# Fitting a minibinder to an acidic, loop-rich site on a DUF4314 protein

This site on a DUF4314 domain-containing protein poses an awkward chemical problem. It consists mostly of loops, with aspartates and glutamates scattered among hydrophobic side chains, so a binder has to cover nonpolar surface while compensating for any water it strips from charged groups.

Target sequence: MTFPSREIVERVRREYPAGTRVRLEKMDDCQAPPIGTEGVVEGVDDTASLMVRWSNGSHLHVIYGEDEVRRI

Starting 93-residue minibinder: MVDRLRKLLKEGGELQEASPNITLKIKQEEEDGVKYLQIIVAINGVRNAAKARFVDENTVSVLPPGLNSEEKEIPLSVLAEIVDKIIDEIKSQ

This is the structural model for those sequences.
């Protein structure tokens, strides 16, 4: 048995193409930018996590199933 | 750490450790009926997750973060050792 299908990754890549603007809604990590911080999606990795450049200069990825963002 | 990881997978819950520059979170997750541990590490502003499912009580299959990632089977004791080293580094900060 393998991890959930590439269908999830492909769906997330379609929903969040590079250049998509997002706002952070949930990231329970002391290194996280504040909730409401805006960023730009740079890509989606094979675990379906978003690679984001946040406006505060950080590049913390948005972890699938854990963190939450909203497209803006 | 081996027993802690088994307990997390079977019973749920989470393990968290943090310092200003290193954070670790391990949590039971389930997708399409497959239970696994999601292992989230953030080091100096770089935050990634790996997924680990149990092949048996002593072996895990790990999907590392990144592009072109492939699952690899490793002993649970090896994963536990890596987790312990991360926690040791967090506590040394």

All structures and binding changes here came from computational modelling, not measurement. Each trial was compared with the parent sequence, meaning the best design up to that point. Residues belong to the binder unless labelled as the target's.

## The sheet face and the loop after strand 5

Trial 1 combined V34R and N48R. V34, on strand 3, rested against target M1, and N48, on strand 4, hydrogen-bonded to target H61. Per the model, binding moved neither up nor down, and the mutations were not kept. R34 only grazed target T2, while R48 lay against target H61 without the hydrogen bond. Neither arginine found a salt bridge, which may be why extra positive charge bought nothing.

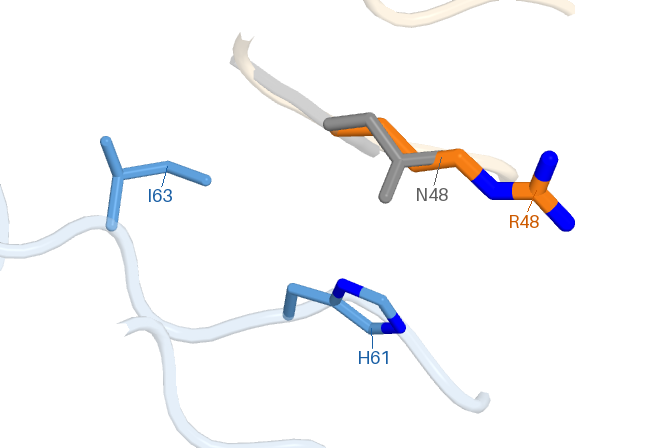
Binder mutation N48R beside target H61 and I63, with the old side chain in gray, the new one in orange and target residues in blue. Only one of the repeated predictions is pictured each time, with dashes for its possible hydrogen bonds; the text counts only contacts that most of the models share.

Trial 2 made G66S and L67Y in the loop after strand 5. The G66 backbone hydrogen-bonded to target D45 and the backbone of target D46, and L67 leaned on target D45. The predicted verdict was that binding worsened, so the parent stayed. The model could not place this binder with confidence. Glycine may allow a loop shape that serine disfavors, but either mutation could have been responsible.

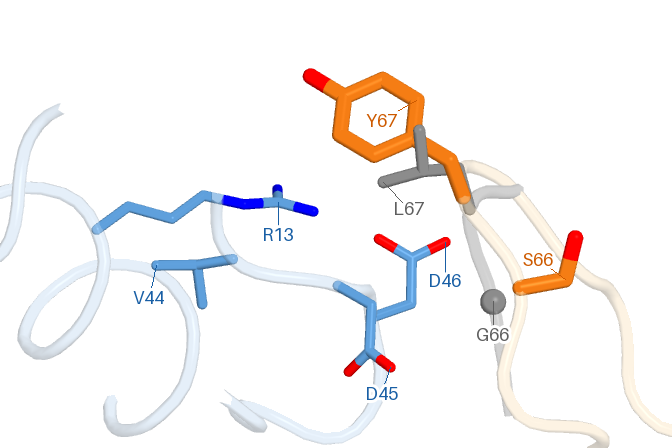
Binder mutations L67Y and G66S with target R13, V44, D45 and D46.

Trial 3 was K51Y alone, on strand 4, where the lysine lay against target F3. The sequence containing K51Y was predicted to bind far more tightly and became the parent sequence. Y51 contacted target F3, P4 and T47. Elsewhere, E31 reached target F3 and L63 reached target T2, while E29 no longer sat near the like charge of target E66. K25 lost its salt bridge to target D28, and R53 left target F3. An aromatic ring probably covered this largely nonpolar patch better than a flexible, charged lysine.

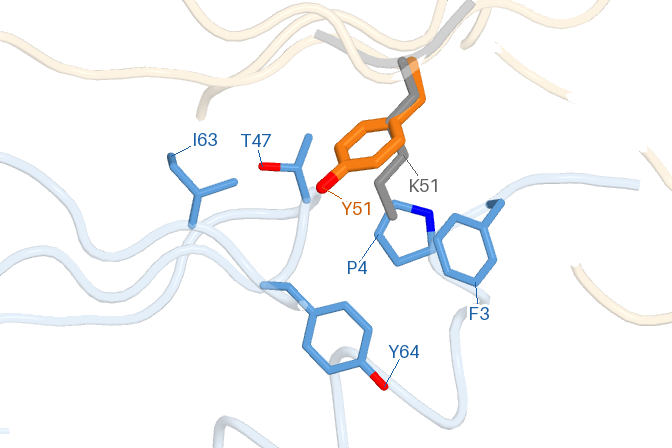
Binder mutation K51Y with target F3, P4, T47, I63 and Y64.

Trial 4 paired R53Y with L67F. R53, on strand 4, hydrogen-bonded to the backbone of target M1, and L67 touched target D45. The binder likely bound far more loosely afterward, according to the model, and the pair was discarded. Y53 settled against target T2 and F3, bonding to the latter's backbone, and F67 spread over target V44, D45 and M51. These plausible-looking contacts did not explain the loss.

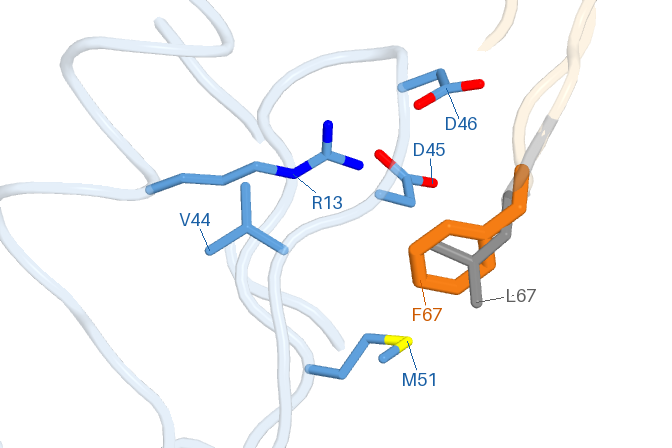
Binder mutation L67F with target R13, V44, D45, D46 and M51.

## The acidic patches and their neighbors

Trial 5 made K27R and R47M. K27, on strand 2, formed a salt bridge with target E66. R47, on strand 4, lay across target M27, D29, L60 and I63, paired with the charges of target D29 and D67, and bonded through its backbone to target H61. The computed outcome was a large loss, leaving the parent unchanged. No reliable bound arrangement emerged. Methionine cannot replace arginine's charge, a reasonable suspect, although K27R was not separated from it.

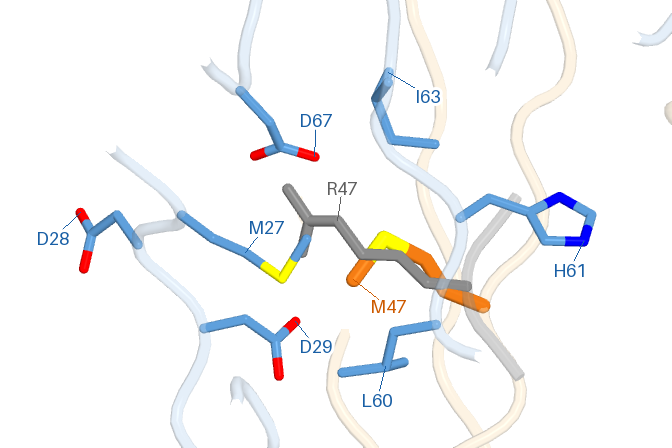
Binder mutation R47M with target M27, D28, D29, L60, H61, I63 and D67.

Trial 6 combined Q38R with L67F. Q38, on strand 3, hydrogen-bonded to the backbone of target Y64, and L67 still rested on target D45. Predicted binding rose, and both mutations joined K51Y in the parent sequence. R38 kept the backbone bond and added contact with target G65, while F67 again covered target V44, D45 and M51. The gain came even though K27 lost its salt bridge to target E66 and E29 approached that like charge again.

Broader nonpolar contact and a positive charge near an acidic loop could each have helped. Since L67F also appeared in trial 4, R53Y became the likelier cause of that loss.

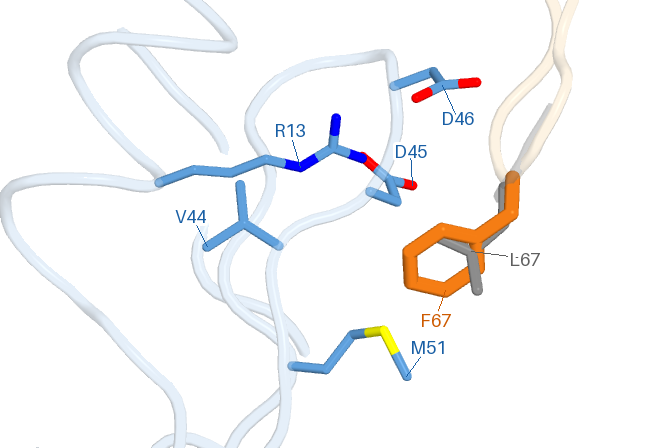
Binder mutation L67F beside target R13, V44, D45, D46 and M51.

Trial 7 introduced N44S and P65T in separate loops. The N44 backbone hydrogen-bonded to target Q31, while P65 only brushed target D45 and T47. Per the model, binding moved sharply downward, and neither was kept. S44 preserved the backbone bond and T65 gained a hydrogen bond to target D45, so the contacts offered no explanation.

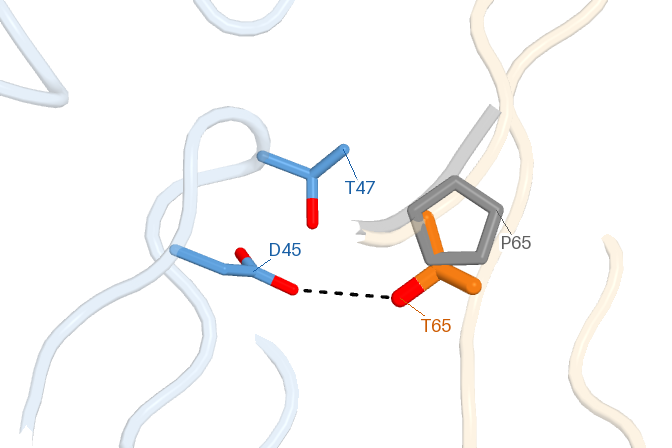
Binder mutation P65T with target D45 and T47.

Trial 8 replaced adjacent prolines with P64V and P65G. Both skimmed target T47, and P65 also skimmed target D45. The modelled verdict was steady binding, so the parent stayed. The replacements made the same faint contacts, and N48 lost its hydrogen bond to target H61. Apparently neither proline was essential, which argued against blaming trial 7 simply on the removal of P65.

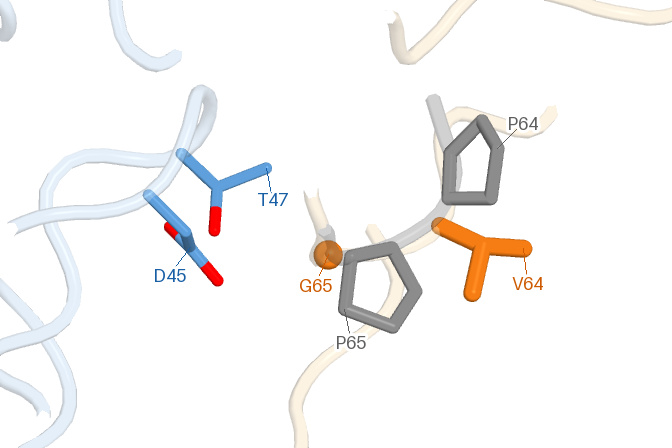
Binder mutations P65G and P64V with target D45 and T47.

Trial 9 made T23K and E71Q. T23, on strand 2, touched and hydrogen-bonded to target D29, and loop residue E71 did the same with target T2. This sequence was predicted to bind far more loosely and was set aside. K23 found no lasting partner, and Q71 touched target T2 without the hydrogen bond. The backbone bonds from N21 and A42 to target Q31 also disappeared, although E31 gained a bond to target Y64. A long lysine may have fitted poorly where threonine sat close against the target, but E71Q could have contributed.

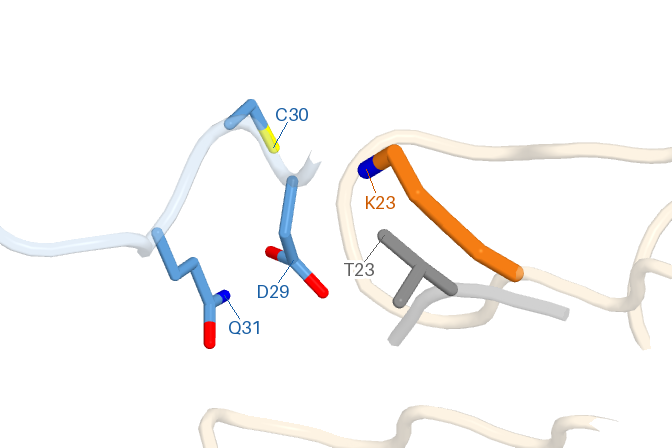
Binder mutation T23K with target D29, C30 and Q31.

Trial 10 was R47H alone, at the arginine that crossed target M27, L60 and I63 and paired with target D29 and D67. Against the parent, the predicted outcome was a large loss, and arginine stayed. H47 retained those hydrophobic contacts and hydrogen-bonded with target H61, but the salt bridges were gone. Being shorter and mostly uncharged, histidine probably could not satisfy the aspartates.

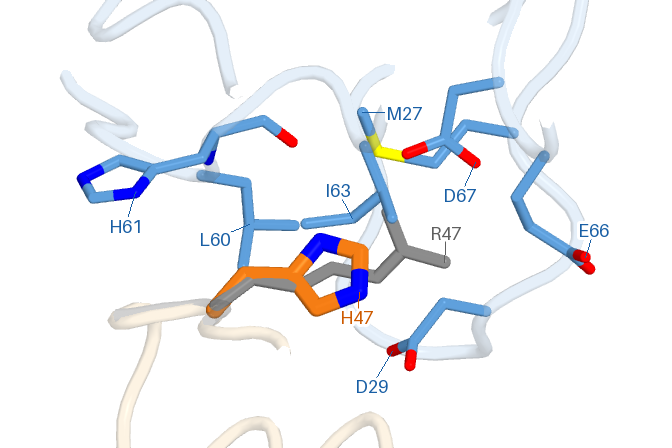
Binder mutation R47H with target M27, D29, L60, H61, I63, E66 and D67.

## The contact loops and the surrounding scaffold

Trial 11 made I43V on strand 3, where isoleucine scarcely reached target Q31. Afterward the binder was expected to bind as before, and the parent was retained. V43 was just as marginal a contact, so the missing methyl group presumably did little at the interface.

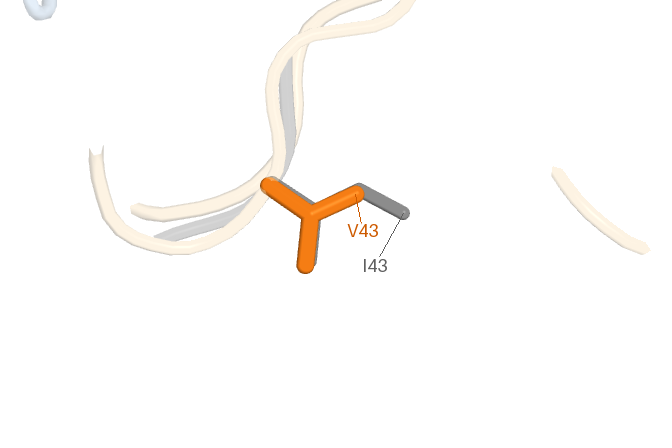
Binder mutation I43V, with no target residue near enough to draw.

Trial 12 combined Y51F and F67Y, removing a hydroxyl from one ring and adding one to another. Y51 covered target F3, P4 and T47, and F67 covered target V44, D45 and M51. Computed binding dropped steeply, and the pair was rejected.

Both rings kept their neighbors, and Y67 added a hydrogen bond to the backbone of target V44. R38 lost contact with target G65 and L63 with target T47, while K27 regained target E66 and E31 bonded to target S5. These mixed changes did not explain so large a loss or show which hydroxyl mattered.

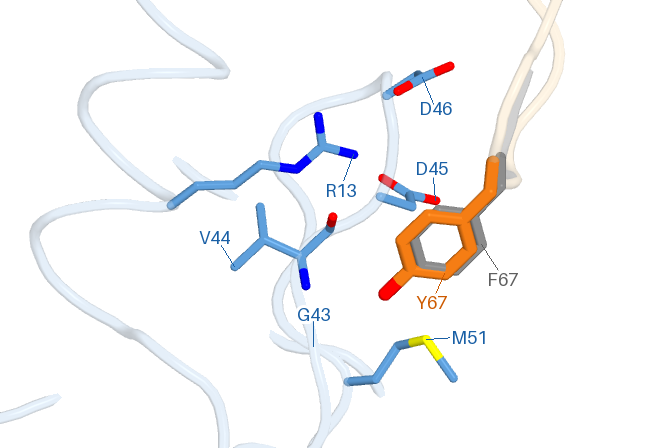
Binder mutation F67Y with target R13, G43, V44, D45, D46 and M51.

Trial 13 changed two loop glycines with G45L and G66R. The G45 backbone bonded to target Q31, and that of G66 to target D45 and D46. Per the model, binding moved far downward, so both glycines stayed. L45 kept its bond and added contact with target S58 and L60. R66 lost the backbone bonds and merely grazed target D45, D46 and T47, and R53 lost its bond to target M1. This pointed toward position 66 needing glycine, an inference consistent with trial 2 but isolated by neither trial.

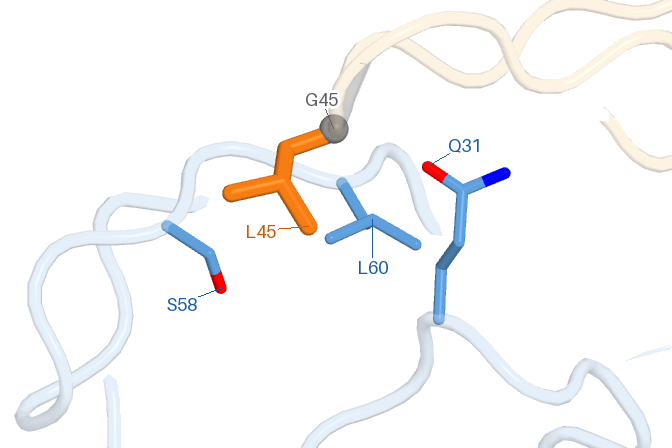
Binder mutation G45L with target Q31, S58 and L60.

Trial 14 was R6K in helix 1, where arginine had no persistent contact with the target. The predicted verdict was steady binding, and the mutation was not carried forward. K6 had no such contact either, so this charge-preserving swap probably left the interface alone.

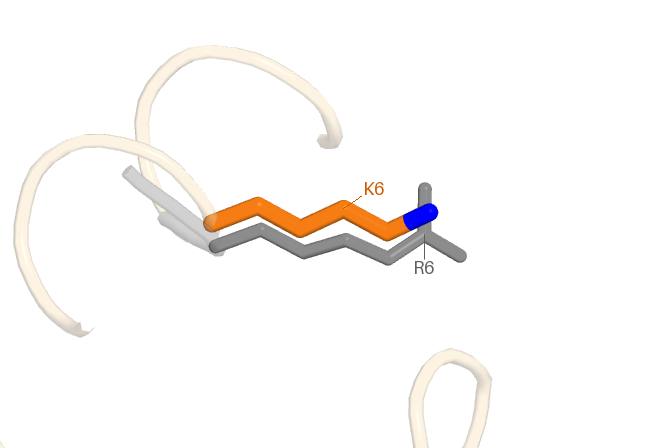
Binder mutation R6K, with no target residue close enough to show.

Trial 15 tested G45K alone, at the glycine whose backbone bonded to target Q31. The sequence was modelled as binding with essentially unchanged tightness, and the parent stayed. K45 kept the bond and rested against target L60. Position 45 apparently had room for a side chain, which strengthened the suspicion about G66R in trial 13.

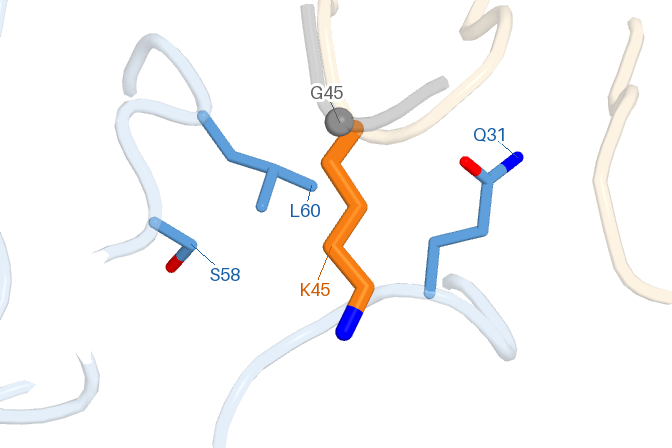
Binder mutation G45K with target Q31, S58 and L60.

Trial 16 made S19M on strand 1, where serine lightly touched target C30. The model suggested that the binder then bound more loosely, so serine was kept. M19 made the same glancing contact, leaving the loss unexplained by the interface.

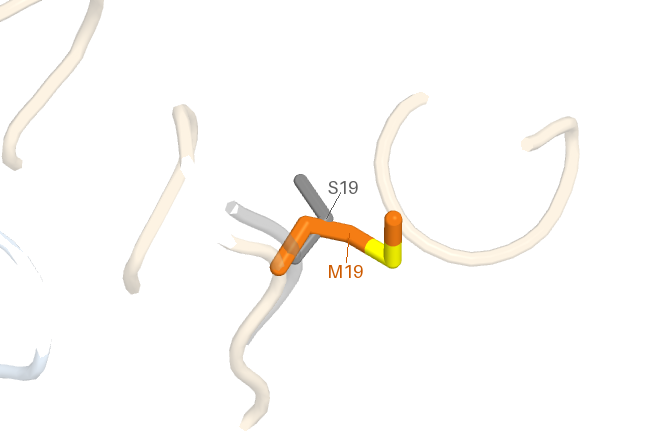
Binder mutation S19M, with no target residue within drawing range.

Trial 17 made R47N, replacing the arginine that spanned target M27, L60 and I63 and bridged to target D29 and D67. The predicted outcome was a loss, and the parent stood. N47 touched target L60 and H61 and hydrogen-bonded with the latter, but lost the salt bridges and the contacts with target M27 and I63. N48 also lost its bond to target H61. Missing charge and reach fitted every replacement tried here, though the contacts did not explain why asparagine cost less than histidine.

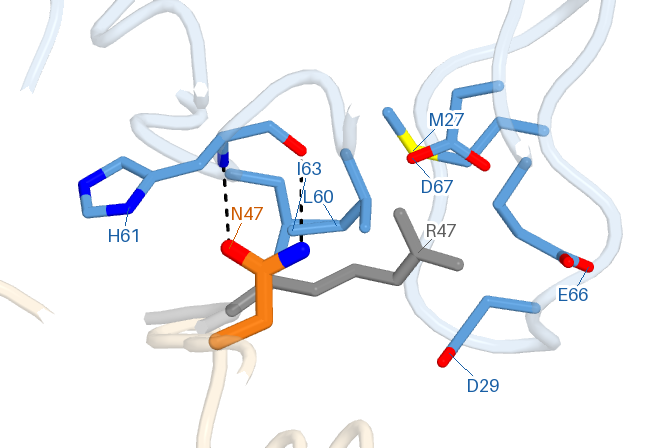
Binder mutation R47N with target M27, D29, L60, H61, I63, E66 and D67.

## The whole interface

The best design came from trial 6 and carried Q38R, K51Y and L67F. It was predicted to bind far better than the start, with a confidently modelled interface.

Final sequence: MVDRLRKLLKEGGELQEASPNITLKIKQEEEDGVKYLRIIVAINGVRNAAYARFVDENTVSVLPPGFNSEEKEIPLSVLAEIVDKIIDEIKSQ

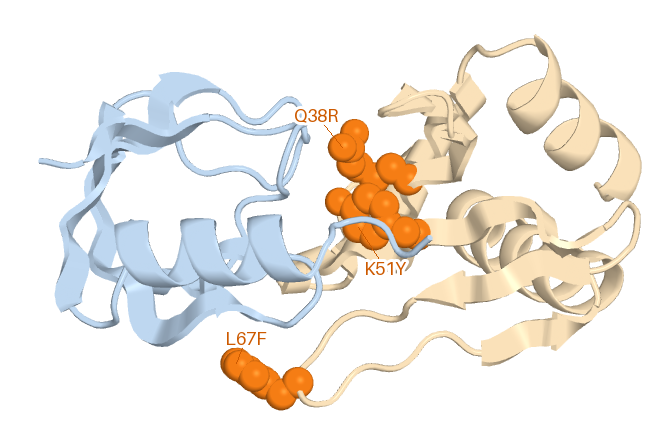
The whole final complex, with the target in pale blue, the binder in pale orange and side chains that differ from the start as orange spheres.

The predictions favored tyrosine at binder position 51, against target F3, P4 and T47, and arginine at 47, crossing hydrophobic surface to reach target D29 and D67. Single mutations supported both. With support only from paired mutations, they also favored phenylalanine at 67 over target V44 and M51, arginine at 38 by the backbone of target Y64, glycine at 66 against target D45 and D46, and a small hydrogen-bonding threonine at 23 beside target D29.

The predictions argued against replacing R47 with shorter, neutral residues or putting methionine at 19, and more tentatively against adding a side chain at 66 or tyrosine at 53. The pairs N44S with P65T and Y51F with F67Y were also strongly disfavored, despite adding hydrogen bonds, and extra positive charge at 34, 45 or 48 brought no evident benefit. As modelled, this target wanted aromatic rings on its nonpolar patches, positive charge placed where it met the carboxylates, and binder loops that kept their backbone hydrogen bonds to target Q31, D45 and D46.